Researcher: The target is an RNase A-like domain-containing protein from Pandoraea pulmonicola: MSEEDLANRLATSNVSSASTFADRATAETAVSAAVNSNKPAIQSYLSGKSSGYLAIEYTSPTPVGTSLNRGATSATSVNNVRVVITKDPTMSTSYRIVTGYPYQ

The starting nanobody, numbered sequentially, is: QVQLVETGGGLVQAGGSLRLSCATSGFDLGLFDTGWYRQAPGKERELVASIDTFGKTYYADSVKGRFTISRDNAKNTISLEMNSLKPDDTAVYYCNIEDPGDDFRTNWGQGTQVTVSS

Backbone model:
Amino acid sequence: MSEEDLANRLATSNVSSASTFADRATAETAVSAAVNSNKPAIQSYLSGKSSGYLAIEYTSPTPVGTSLNRGATSATSVNNVRVVITKDPTMSTSYRIVTGYPYQ
Amino acid sequence: QVQLVETGGGLVQAGGSLRLSCATSGFDLGLFDTGWYRQAPGKERELVASIDTFGKTYYADSVKGRFTISRDNAKNTISLEMNSLKPDDTAVYYCNIEDPGDDFRTNWGQGTQVTVSS
Repeated sequence: MSEEDLANRLATSNVSSASTFADRATAETAVSAAVNSNKPAIQSYLSGKSSGYLAIEYTSPTPVGTSLNRGATSATSVNNVRVVITKDPTMSTSYRIVTGYPYQ
Repeated sequence: QVQLVETGGGLVQAGGSLRLSCATSGFDLGLFDTGWYRQAPGKERELVASIDTFGKTYYADSVKGRFTISRDNAKNTISLEMNSLKPDDTAVYYCNIEDPGDDFRTNWGQGTQVTVSS
């Protein structure tokens, strides 16, 4: 996704930054790493009584995508990944991913 | 179920004030970016004000200094205080919730009408 595409997303949304993974394979690897790095937190969340969402984070040793902050003139390469999950008893994992994105 | 309900609109004279409220349910408000949009007849919907997960705010130039967005995570509400209202502020106002990766966005609700008479 180009810097122009990120700028267009900022123009049409309320987000403070627009971000994209470098490609699908990078996104899948980054999301899997975030899940694997946070297994105890996920298990605690699933066994608890919360009906809300859980945010988990992972910092990759290499860039995973780009982010353009609102008001900035250029996008930056970023290493951080945030994944938001919710409980979902219909899934074999008992949760589903609501969203995942790289961030600065 | 993520549900958004906008309230607080009405008819007000120029120079007046209104407070819009967006009631949210079905998620943790603090995990997402939130904002208020408006759409006047025959115009595209435009972002008016936003507040991100860290509390950082943005305002459209046309409303800076007059409007204030706030978020109350405990009450699951997003508010827009509108002061010094002008006829050009007349529109239907909508709240929405999104994320930086464009993978999550709530559906547009019915909105709340704000009409500012001269």

Where do they meet?

Modeller: Every structure and binding outcome here is computed from predicted complexes, not measured. The nanobody's CDR2, framework and neighbouring residues surround the target's S13–S16 loop. CDR1 rests against target Y53, while CDR3 reaches target R9 and the strand residues V98, T99 and Y101.

Researcher: The starting design is the current lead. Could D52Y+P100T weaken the interaction?

Modeller: Yes, it likely does, and no reliable pose emerges. Binder D52 hydrogen-bonds to target S16, while P100 lies against target Y101 and makes backbone bonds to R9 and S19. Tyrosine may crowd the first site, or losing proline may loosen CDR3.

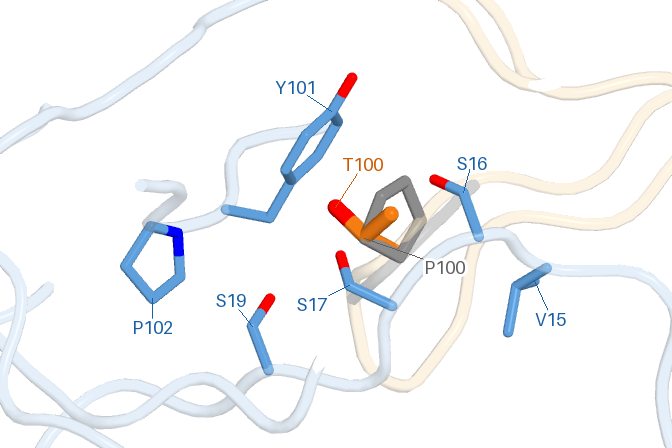
P100T near target S19 and Y101, with old side chains gray, new ones orange and target residues blue. Only one of the repeated predictions is pictured each time, with dashes for its possible hydrogen bonds; the description keeps to bonds found in a majority of the models.

Researcher: Would one anticipate weaker binding from S50H?

Modeller: Yes, weaker binding is anticipated. In CDR2, S50 nestles against target N14 and hydrogen-bonds to its backbone. With histidine the placement becomes uncertain, suggesting too little room for a ring.

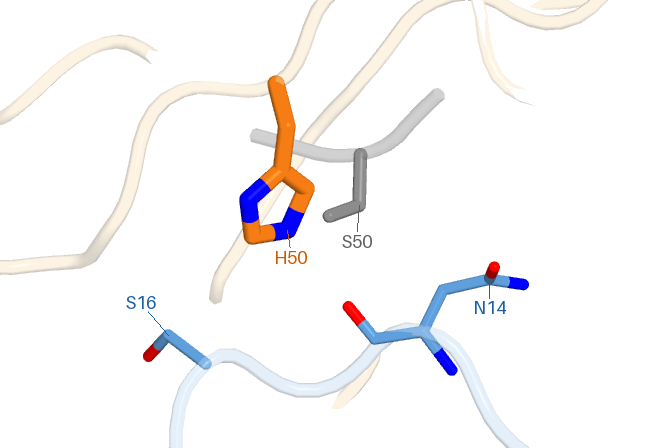
S50H beside target N14 and S16.

Researcher: Is L31S+D33A+R105K a poorer binder?

Modeller: It is predicted to be, with no dependable pose. Binder L31 touches target Y53, while D33 and R105 hydrogen-bond to the backbones of target S16 and T12. All three side chains shrink, and their effects cannot be separated.

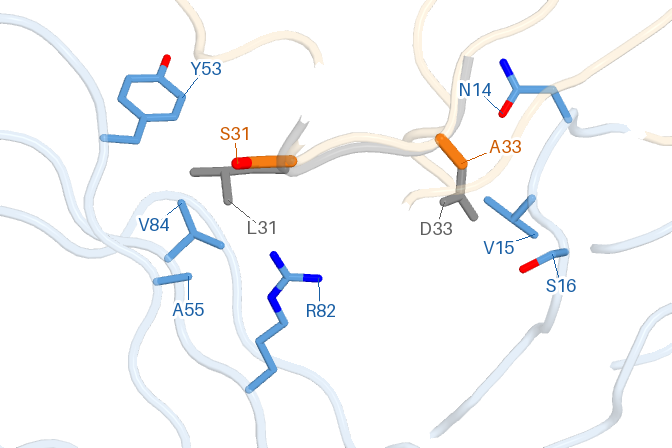
L31S+D33A, laid onto the earlier pose, near target V15, S16 and Y53.

Researcher: Would G35A+D99S be a step backward?

Modeller: Yes, predicted binding worsens and the pose is unresolved. Binder G35 grazes target N14, so even a methyl group might intrude. D99, in CDR3, hydrogen-bonds to target T99 and lies against Y101, contacts that serine could alter.

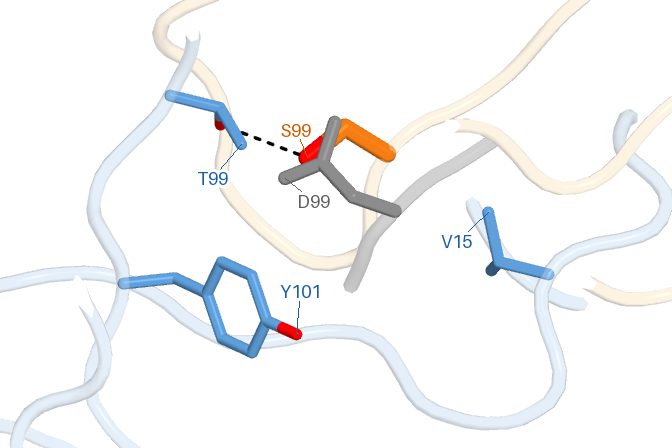
D99S beside target T99 and Y101.

Researcher: Could L31F+F32M+T53I weaken the interaction?

Modeller: Yes, probably, and the binder finds no convincing position. Its L31 and F32 both press on target Y53, while T53 skims target R82. The replacements are all hydrophobic, so shape may matter as much as greasiness.

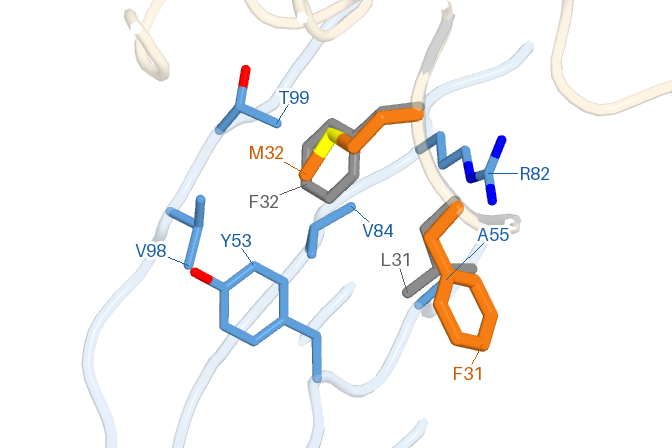
L31F+F32M, laid onto the earlier pose, around target Y53, A55 and V84.

Researcher: Should we anticipate F32V+S50N binding less well?

Modeller: Yes, that is the prediction, without a trustworthy pose. Valine removes the binder ring that meets target Y53, and asparagine adds bulk against target N14. Either could be responsible.

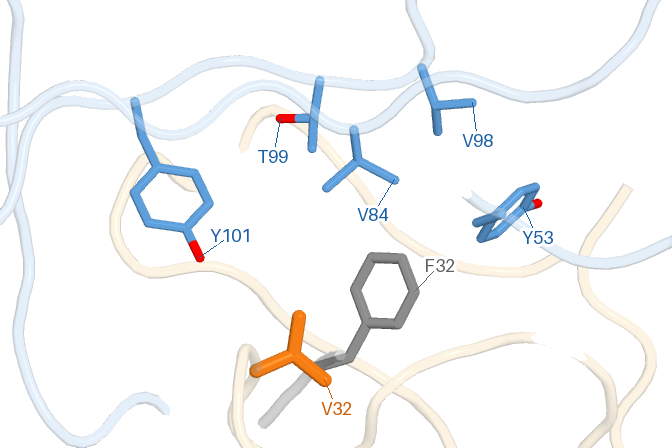
F32V near target Y53, V84 and V98.

Researcher: Is D33S+E98D a poorer binder?

Modeller: No, it is predicted to bind better and becomes the current lead. Binder S33 gives up aspartate's bond to the target S16 backbone and hydrogen-bonds to both the backbone and side chain of N14. The shorter D98 shifts from target S13 and N14 to V15. Binder Y37 leaves S13 but gains a bond to N14, and D28 reaches target Y53. Smaller side chains may let the target loop settle in, though neither mutation is isolated.

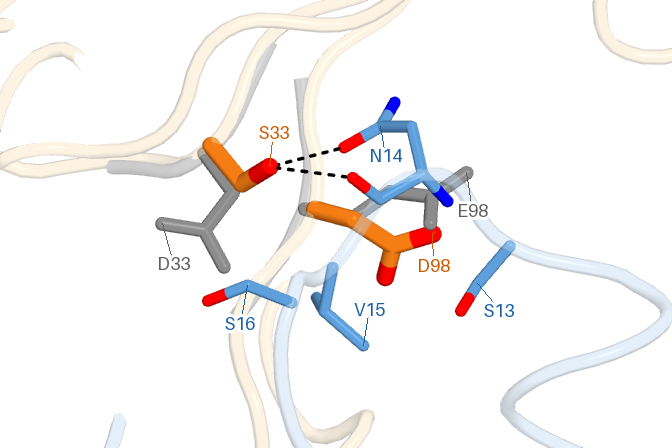
D33S+E98D around target S13 through S16.

Researcher: Would D52Y+I97M set us back?

Modeller: Yes, predicted binding worsens sharply, with no credible pose. Binder I97 only brushes target N14, whereas D52 bonds to S16. Both variants with Y52 fare badly, hinting that the ring fits poorly, although it never appears alone.

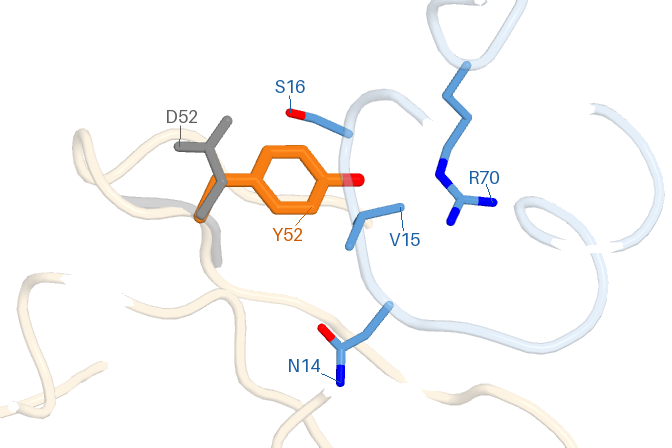
D52Y, laid onto the earlier pose, near target S16 and R70.

Researcher: Could D98T+D99S weaken the interaction?

Modeller: Yes, it likely does. Binder T98 trades contact with target V15 for a hydrogen bond to N14, and S99 keeps the contacts with target T99 and Y101. Binder D28 slips off target Y53. These contacts hardly explain the decline, though losing two negative charges near target R9 might contribute.

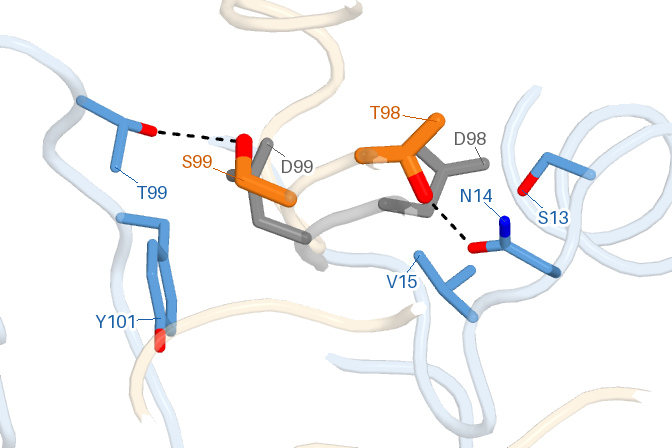
D98T+D99S near target N14, V15, T99 and Y101.

Researcher: Would one anticipate weaker binding from G26S+D98K+D99Q?

Modeller: Yes, far weaker binding is anticipated, and the pose is indeterminate. Binder G26 bonds to target Y53 through its backbone, whose shape serine could restrict. In CDR3, longer side chains replace the aspartates touching target V15 and T99, and lysine might repel target R9.

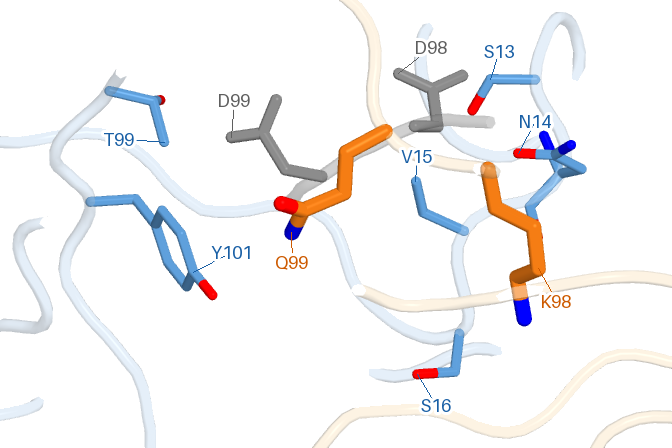
D98K+D99Q near target N14, V15, T99 and Y101.

Researcher: Is S33D+T34S+D99T a poorer binder?

Modeller: No, it is predicted to be equivalent, so the current lead stays. Binder D33 returns from target N14 to the S16 backbone, and S34 remains peripheral. Binder T99 still lies against target T99 and Y101, but swaps its bond to T99 for a backbone bond to R9. Neighbouring CDR3 contacts rearrange too. Neither S33 nor D99 appears indispensable in this combination.

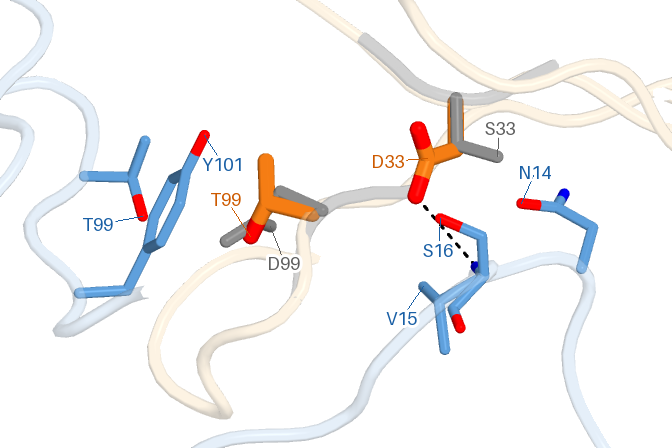
S33D+D99T near target N14, S16, T99 and Y101.

Researcher: Would D102Q be a step backward?

Modeller: No, the prediction is more like standing still, and we keep D102. Glutamine rests against target R9 but cannot form aspartate's salt bridge, and binder D28 leaves target Y53. That charge pair seems to add little, perhaps because water competes for it.

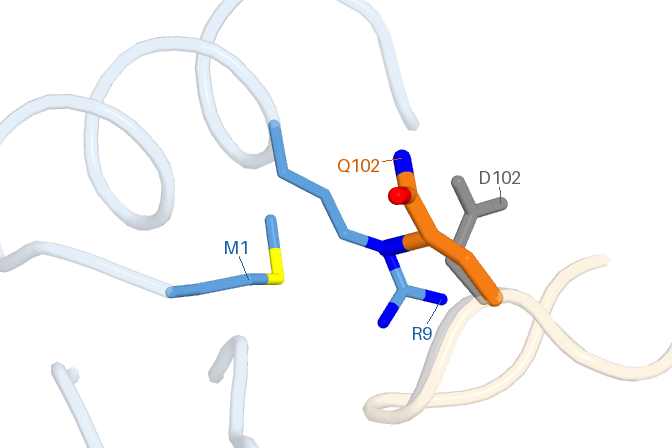
D102Q beside target M1 and R9.

Researcher: Could F32Y+D52E+D102Y weaken the interaction?

Modeller: Yes, likely by a lot, with no settled pose. The binder gains a hydroxyl near target Y53, a longer acid at S16, and a ring in place of the charge facing R9. Since that charge appears dispensable, added bulk is a plausible cause.

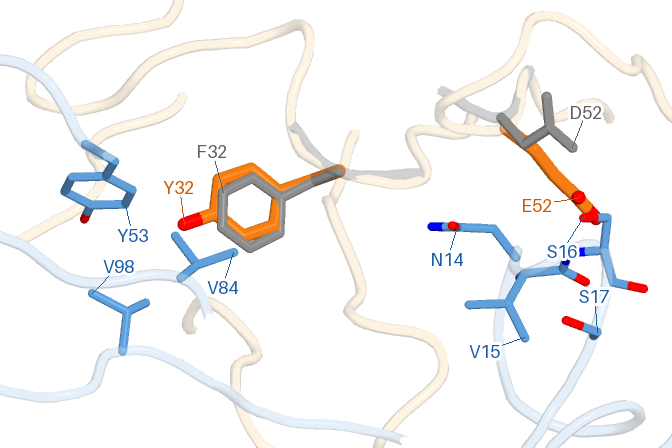
F32Y+D52E, laid onto the earlier pose, near target S16, Y53 and V84.

Researcher: Should we anticipate F27L+T34S+F54W binding less well?

Modeller: No, better binding is anticipated, and this becomes the current lead. Binder L27 keeps the contact with target Y53, and S34 still just grazes N14. F54 in CDR2 has no consistent partner, but the larger W54 lightly reaches target R82, Y101 and Y103. CDR3 also shifts, with binder G101 gaining a backbone bond to target R9. Tryptophan suits such an aromatic and arginine surface, but the gain belongs to the trio.

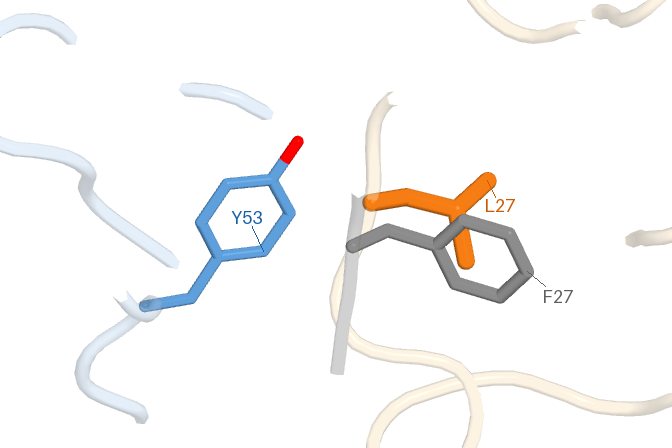
F27L beside target Y53.

Researcher: Is T53S a poorer binder?

Modeller: No, it is modelled as a better one and takes over as the current lead. Binder T53 only skims target R82 and Y101, whereas S53 hydrogen-bonds to R82. Dropping the methyl group probably frees the hydroxyl to point toward the arginine. Binder D102 also regains its salt bridge with target R9, while F104 loses touch with target T99.

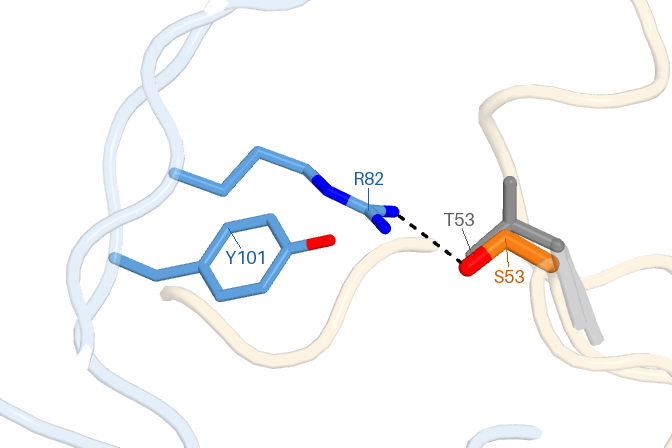
T53S beside target R82 and Y101.

Researcher: Would S50D+D98P+F104W be a step backward?

Modeller: Yes, a large one in the prediction, leaving no reliable pose. In the current lead, D98 forms a salt bridge with target R9 and hydrogen bonds to N14, which proline's side chain cannot supply. Binder D50 would bring charge and bulk against N14, and W104 enlarges the ring resting on target V98. Any of these might hurt.

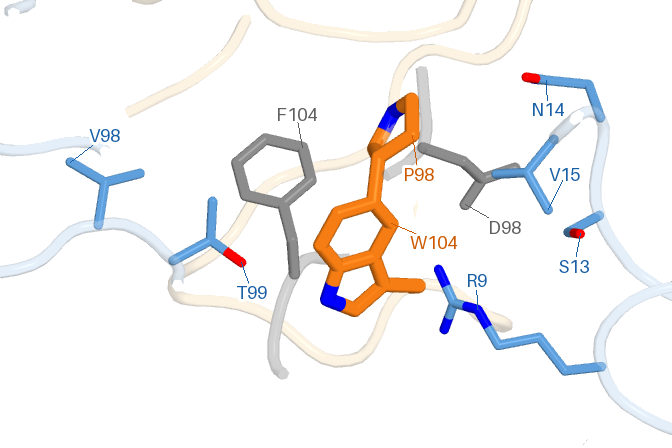
D98P+F104W, laid onto the earlier pose, near target R9, N14 and V98.

Researcher: Could Y58F weaken the interaction?

Modeller: Unlikely; it should stay similar, so Y58 remains. Either ring in this CDR2 position lies against target R70, suggesting the hydroxyl contributes little. Binder D99 loses a backbone bond to target R9 without an evident cost.

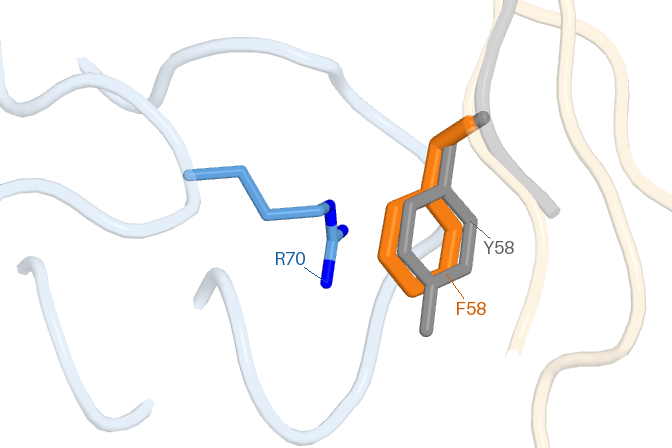
Y58F beside target R70.

Researcher: Which design comes out best overall?

Modeller: The one carrying F27L+D33S+T34S+T53S+F54W+E98D. It is predicted to bind far better than the start, with a confidently modelled interface: QVQLVETGGGLVQAGGSLRLSCATSGLDLGLFSSGWYRQAPGKERELVASIDSWGKTYYADSVKGRFTISRDNAKNTISLEMNSLKPDDTAVYYCNIDDPGDDFRTNWGQGTQVTVSS

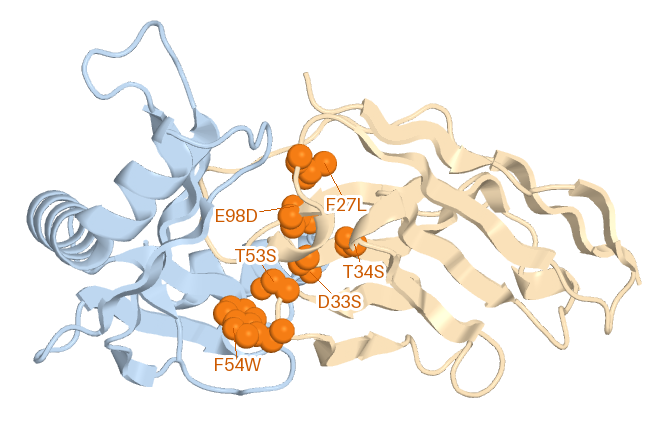
The final complex, with the target pale blue, the binder pale orange and side chains that differ from the start as orange spheres.

Researcher: What does this target want from a binder?

Modeller: The predictions favor a close polar fit around target N14, with small side chains at binder 33, 50 and 98, supported by Y37, L47 and the N96 backbone. Aspartate at 98 can also pair with target R9, while D52 bonds to target S16.

Around target Y53, they favor the hydrophobic group of binder L27, L31 and F32. A small hydroxyl at binder 53 suits target R82, and W54, which arrives with other mutations, ends up against target R82, Y101 and Y103. Binder D99, P100 and F104 cover the target's V98–Y101 stretch. There is latitude at binder 102, where glutamine serves, and at 58, where phenylalanine does.

The predictions argue against histidine at binder 50. Less certainly, because those mutations come in combinations, they discourage other enlargements at 50 or 52, replacing F32, and putting lysine or proline at 98.